Engineer: The target is a thioredoxin family protein from an Acholeplasmataceae bacterium, possibly just one domain of it, and the binder is a 73-residue minibinder.

Target sequence: MYKKIFISILLILFLSACNKQPEPVKLPSSAYSLTELREFADFQNLEEKIKSNEAFVLFVYTKHCSACMSFEEVLREFIEERKLTIFSIENSVIPKDTWLDKEVGLVPTVLIIENKKTLAQLDPNKGEHKQYFETVTGFASWFDRYILKE

Starting design: MYYFEKNGYEVYVEDDAYIYIYDKDGNELFAAYIEEIQKIPDNVPEEVLDRLYEYIRRNPRLLRGKKFLPYRR

Backbone model:
Amino acid sequence: MYKKIFISILLILFLSACNKQPEPVKLPSSAYSLTELREFADFQNLEEKIKSNEAFVLFVYTKHCSACMSFEEVLREFIEERKLTIFSIENSVIPKDTWLDKEVGLVPTVLIIENKKTLAQLDPNKGEHKQYFETVTGFASWFDRYILKE
Amino acid sequence: MYYFEKNGYEVYVEDDAYIYIYDKDGNELFAAYIEEIQKIPDNVPEEVLDRLYEYIRRNPRLLRGKKFLPYRR
Repeated sequence: MYKKIFISILLILFLSACNKQPEPVKLPSSAYSLTELREFADFQNLEEKIKSNEAFVLFVYTKHCSACMSFEEVLREFIEERKLTIFSIENSVIPKDTWLDKEVGLVPTVLIIENKKTLAQLDPNKGEHKQYFETVTGFASWFDRYILKE
Repeated sequence: MYYFEKNGYEVYVEDDAYIYIYDKDGNELFAAYIEEIQKIPDNVPEEVLDRLYEYIRRNPRLLRGKKFLPYRR
């Protein structure tokens, strides 16, 4: 008698969890034109990219960061496998009190941005994200949750 | 072992990724493993650091097996 009620309650809880995941997005065709990690020379160039409203992936780093250098190796291998462009920005060109300064406390960090909003963050402060920094397969499993293939 | 001198600064990189930096007078400015490169003093010239970072990028094996230490910006 209570089996049907219990199953219904579990289904409701499952549906509630699913409603909090953002839908995956498609990168513009231009993201597949070059295979590179493309650095923004300054913050204004990043803001111009954001104004396009197109989806893109942003790697935030600093030069004197061994974790950043280690992850960059993983990221470059992923880029070569997927034949796409990921953007990067170095800490020294990020002005204080900008949205990016406020959103990123630790580096390395990866942001997925579309329509002037951060859709997802690969966050080194989250223990469950550790595996996503360690290998190409790990990073791909995080990336593919948010970015449609092709 | 890798060694270079630039602008009177000497840099040593051991095979186990231990790094030494000395100034023009032979004072030890830095001595630690690669995980701690954020602790290199601000008075080391950027051109010395850029050459060190380029060597590390060309030799990524120096970073393997090291602790993942994010930088707080």

Where does the binder sit?

Analyst: It covers the target's T62–C65 loop and the helix that follows, including S66, M69, E72 and E73. Its C-terminal tail runs along the target's V104–V107 loop. All structures and outcomes here are computed, not measured, with each change in binding reflecting how a model rates the predicted interface.

Engineer: With the start as our working design, what do the loop mutations E35L, I37F and Y71R do together?

Analyst: The modelled interface deteriorates sharply. Originally, the binder's E35 makes a backbone hydrogen bond to target S66, I37 lies against target H64–S66 and M69, and Y71 touches target T62, H64, C65 and V107. The mutant has no reliable placement, and no single mutation can be blamed.

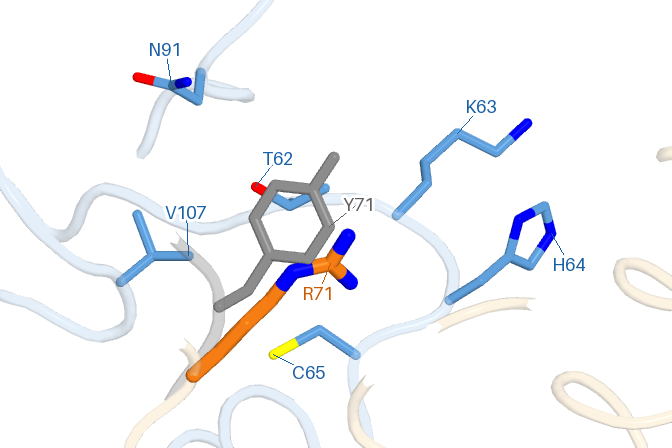
Y71R is shown near target T62, H64, C65 and V107, with the old side chain gray, the new one orange and target residues blue. These views use one predicted model apiece and draw its polar contacts as dashes; the discussion ignores those that don't recur across predictions.

Engineer: What about P70H in the tail?

Analyst: It brings a large deterioration, with no dependable binding pose. The binder's P70 rests on target L106 and P124. Histidine probably suits that nonpolar patch less well and gives up proline's backbone restraint.

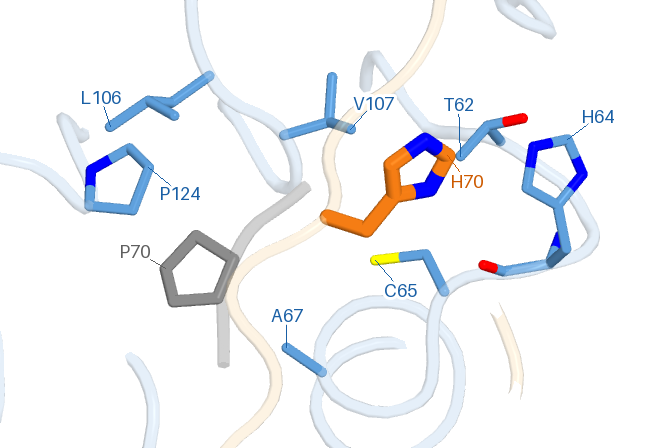
P70H is overlaid on the earlier pose, near target L106 and P124.

Engineer: And R57Y, in the binder's first helix?

Analyst: The modelled interface deteriorates badly. The arginine forms a salt bridge with target E72, which neutral tyrosine cannot do. That is a plausible cause, although the mutant's position is too uncertain to inspect.

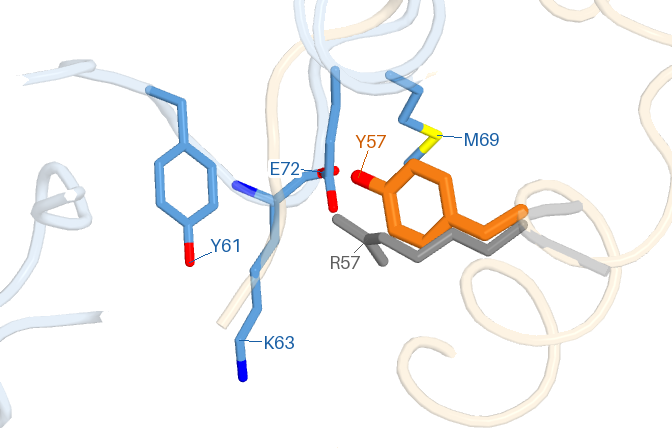
R57Y is overlaid on the earlier pose, near target M69 and E72.

Engineer: How does R73N, at the tail's tip, fare?

Analyst: The modelled interface deteriorates. The arginine pairs with target D101, lies along I94, and hydrogen-bonds to the target's N91 and the backbone of D101, V104 and G105. Asparagine only grazes target N91, apparently lacking the reach and charge for that network. The binder's E35 and I37 also lose contacts.

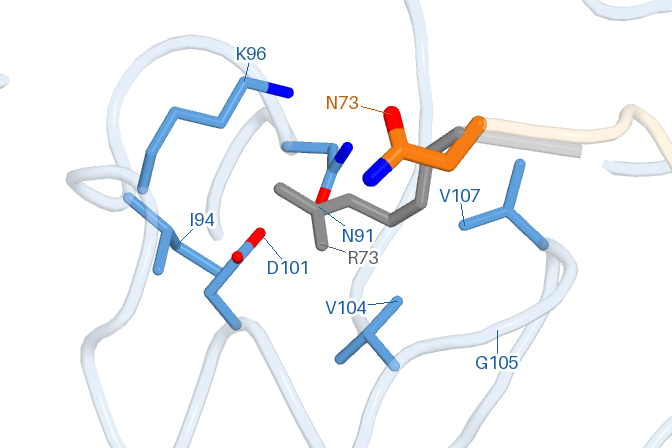
R73N is shown with target N91, I94, D101, V104 and G105.

Engineer: What happens with D50E, Y53F and R72E?

Analyst: There is a steep deterioration, and the model cannot place the binder reliably. In the working design, helix residue D50 pairs with target K63, its neighbour Y53 contacts target K63, H64 and M69, and tail residue R72 leans on target L106. The mutations lengthen an acid, remove a hydroxyl and reverse a charge, with inseparable effects.

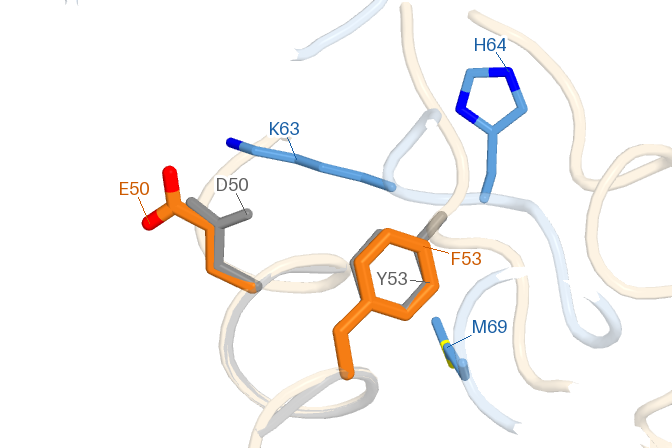
Y53F and D50E are overlaid on the earlier pose, near target K63, H64 and M69.

Engineer: And F68S with Y71M, both in the tail?

Analyst: This modelled interface deteriorates too. The binder's F68 touches target A67, P108 and F133, whereas serine keeps A67 and hydrogen-bonds to S66. Methionine retains the backbone bond to target V107 but loses T62 and the hydrogen bond to H64. Reduced nonpolar contact may outweigh the gains, which include a bond from binder Y53 to target H64.

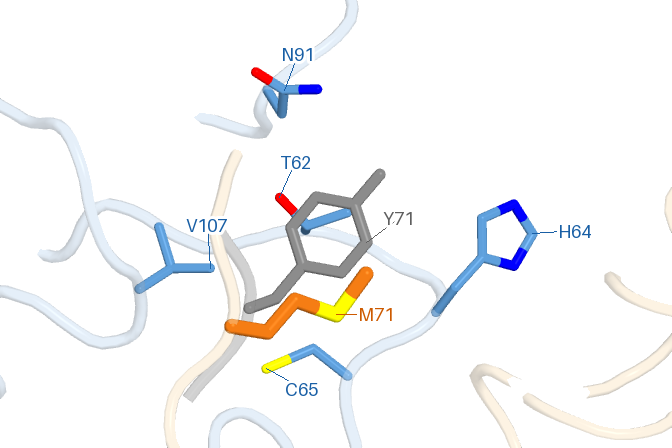
Y71M is shown with target T62, H64, C65 and V107.

Engineer: What comes of Q38Y with R72E?

Analyst: The modelled interface deteriorates, leaving no trustworthy pose. The binder's loop residue Q38 only brushes target H64, while R72 contacts target L106. Either the added ring or the reversed charge could be responsible.

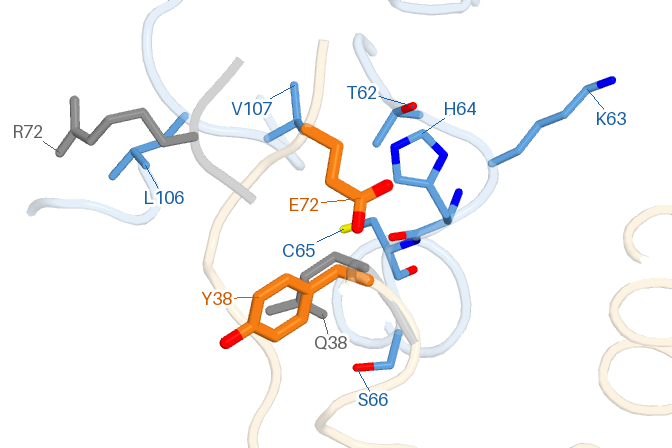
R72E and Q38Y are overlaid on the earlier pose, near target H64 and L106.

Engineer: How about I37L, Y53V and F68K?

Analyst: The modelled interface improves, making this the working design. Leucine touches only target H64, valine keeps H64 and M69, and lysine merely skims the target. Elsewhere, binder R57 gains target M69, binder R73 gains target V107, and the backbone bond to target S66 shifts from binder E35 to I34. Binder Y71 loses target H64. With the mutated residues touching less, the contacts don't readily explain the gain.

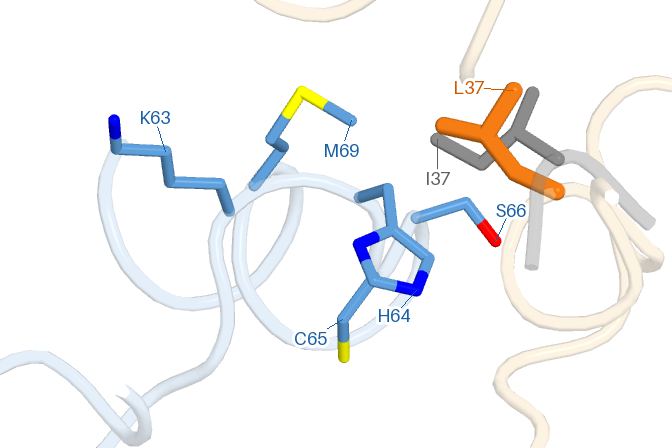
I37L is shown with target H64, C65, S66 and M69.

Engineer: What does Y71R do alone on that design?

Analyst: A large deterioration follows, with no reliable pose. The tyrosine sits against target T62, C65 and V107, so a long, charged side chain probably fits this weakly polar spot poorly.

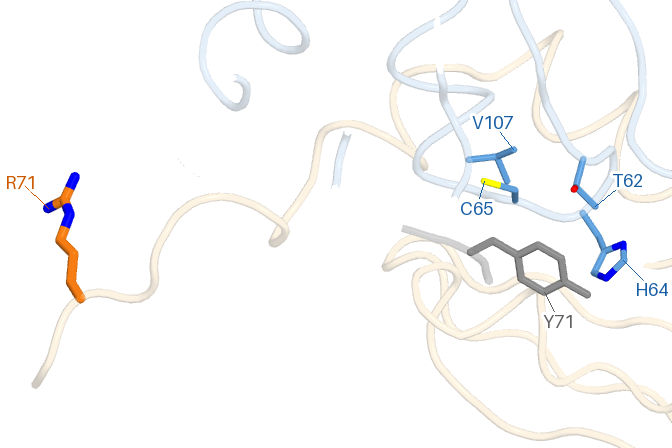
Y71R is overlaid on the earlier pose, near target T62, C65 and V107.

Engineer: And E46Y, D50N and R72Q?

Analyst: The modelled interface deteriorates severely, and its geometry becomes uncertain. The binder's helix residues E46 and D50 both form salt bridges with target K63, and both lose their charge. That seems costly, though replacing binder R72 beside target L106 may contribute.

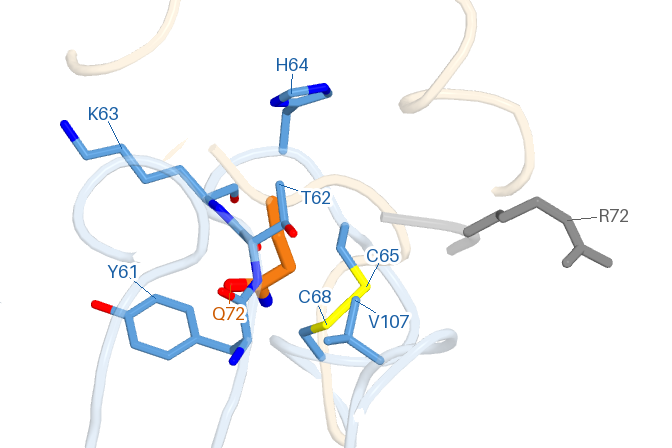
R72Q is overlaid on the earlier pose, with target H64, C65 and V107 among the residues drawn.

Engineer: What about L37F, D50N and L63R?

Analyst: The deterioration is again large, without a credible pose. The mutations add bulk beside target H64, neutralize a partner of target K63, and put a charge where the binder's loop residue L63 meets target S66 and M69. Any of these might matter.

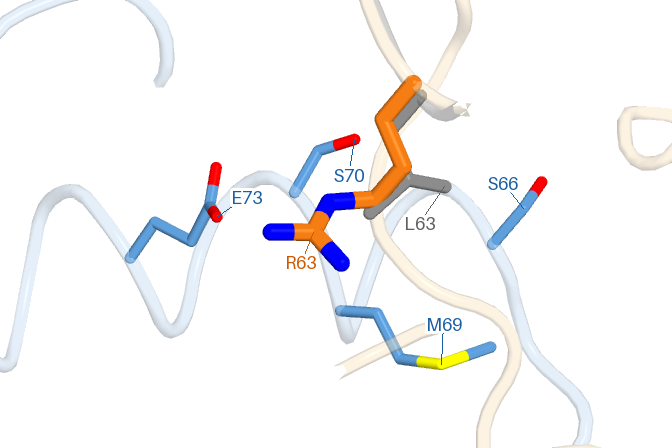
L63R is overlaid on the earlier pose, near target S66 and M69.

Engineer: How do Q38Y, E46V and V53L fare?

Analyst: The modelled interface deteriorates heavily. Tyrosine gains packing and a backbone bond with target H64, and leucine trades target H64 for K63 while keeping M69. However, valine cannot keep the salt bridge to target K63, and binder I34 loses its bond to target S66. Those losses may dominate.

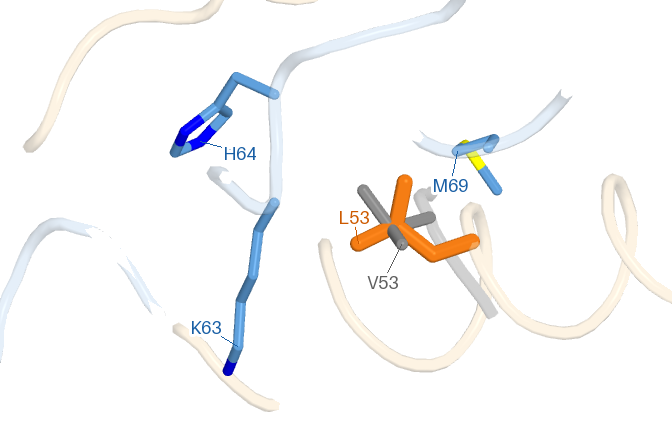
V53L is shown with target K63, H64 and M69.

Engineer: And Y71V alone?

Analyst: It improves the modelled interface and is carried forward. Valine gives up target T62 but keeps C65, V107 and the backbone bond to V107. No contact is added, so the reason is uncertain, but a compact, beta-branched residue may favor that backbone pairing.

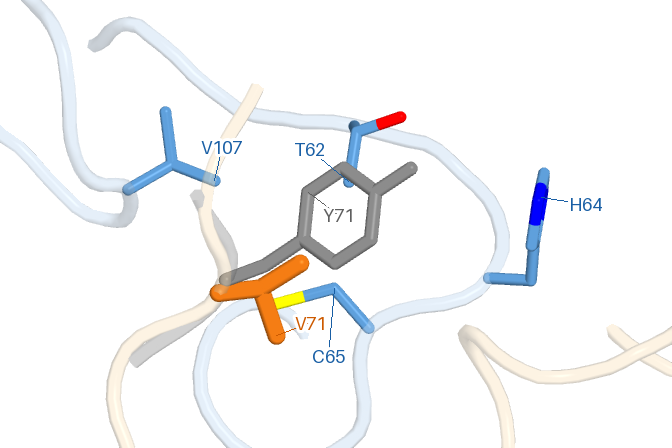
Y71V is shown with target T62, H64, C65 and V107.

Engineer: What about V53Y and K68F, restoring the starting residues?

Analyst: The modelled interface improves, and both join the working design. By now valine only grazes target K63 and M69, whereas tyrosine contacts H64, C65 and M69. Lysine touches target S70, and phenylalanine adds S66 and A67. Binder D50 also gains a hydrogen bond to target H64, though binder I34, L37 and Q38 lose contacts. Broader aromatic packing may help, but neither mutation is isolated.

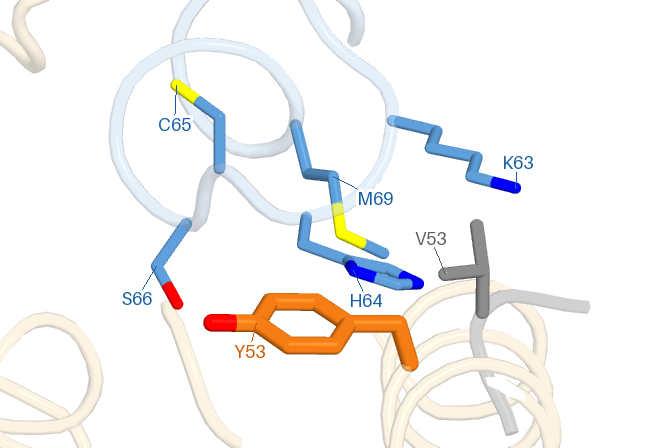
V53Y is shown with target H64, C65 and M69.

Engineer: What does L49M do, in the first helix?

Analyst: The modelled interface deteriorates greatly. Both side chains touch target H64, but binder D50 loses its hydrogen bond to H64 and binder Y53 loses target C65, while the loop around binder L37 gains contacts. Flexible methionine may seat the helix differently, though that hardly explains so large a drop.

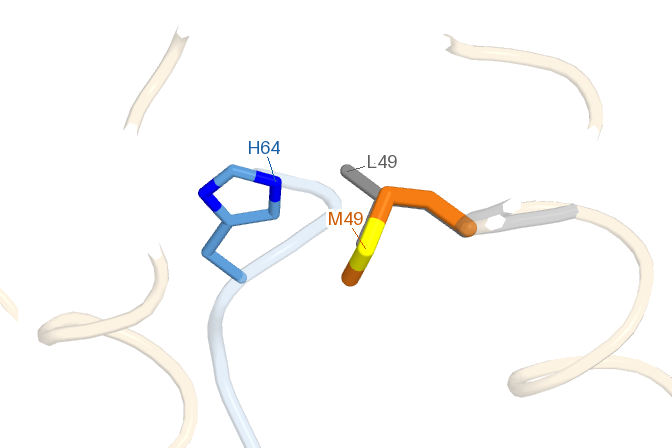
L49M is shown beside target H64, with the old binder overlaid on the new pose.

Engineer: And Q38R?

Analyst: The modelled interface is essentially unchanged, so the working design stays. Neither side chain makes steady contact with the target, which probably explains the tolerance.

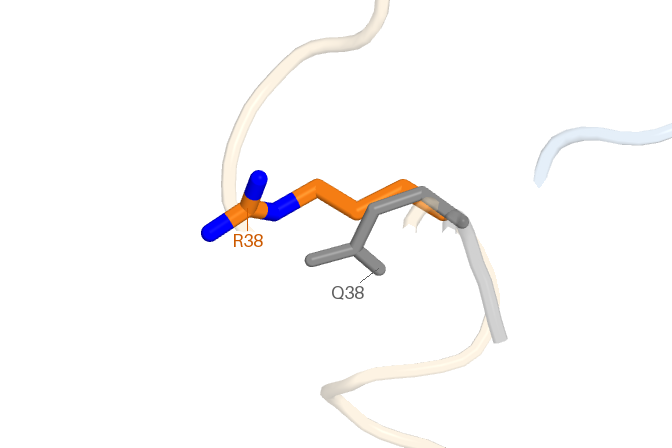
Q38R is shown, with no target residue close enough to be drawn.

Engineer: Which design is best overall?

Analyst: The working design, which differs from the start only by I37L and Y71V. Its predicted interface is confident and far better than the original.

Final design: MYYFEKNGYEVYVEDDAYIYIYDKDGNELFAAYIEELQKIPDNVPEEVLDRLYEYIRRNPRLLRGKKFLPVRR

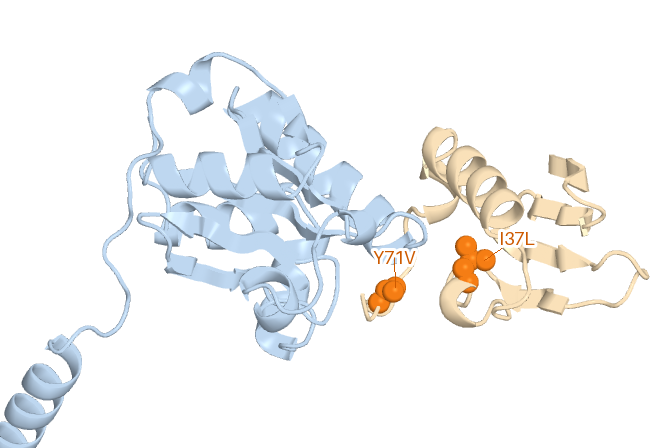
The final complex shows the target in pale blue and the binder in pale orange, with side chains that differ from the start as orange spheres.

Engineer: What does this target want from a binder?

Analyst: The predictions favor matched charges: binder E46 and D50 for target K63, R57 for target E72, R64 for target E73, and a long R73 reaching target D101 and the nearby backbone. The R57 and R73 preferences have single-mutant support, while the others rest on contacts or combined mutations.

They also favor nonpolar and aromatic packing: binder L49 at target H64, Y53, I56 and L63 around target M69, F68 along the target helix, and P70 on target L106 and P124. Binder position 71 does best with compact valine, its backbone paired with target V107.

In the binder, they argue against arginine at 71, histidine at 70, methionine at 49, and stripping the charges that pair with the target.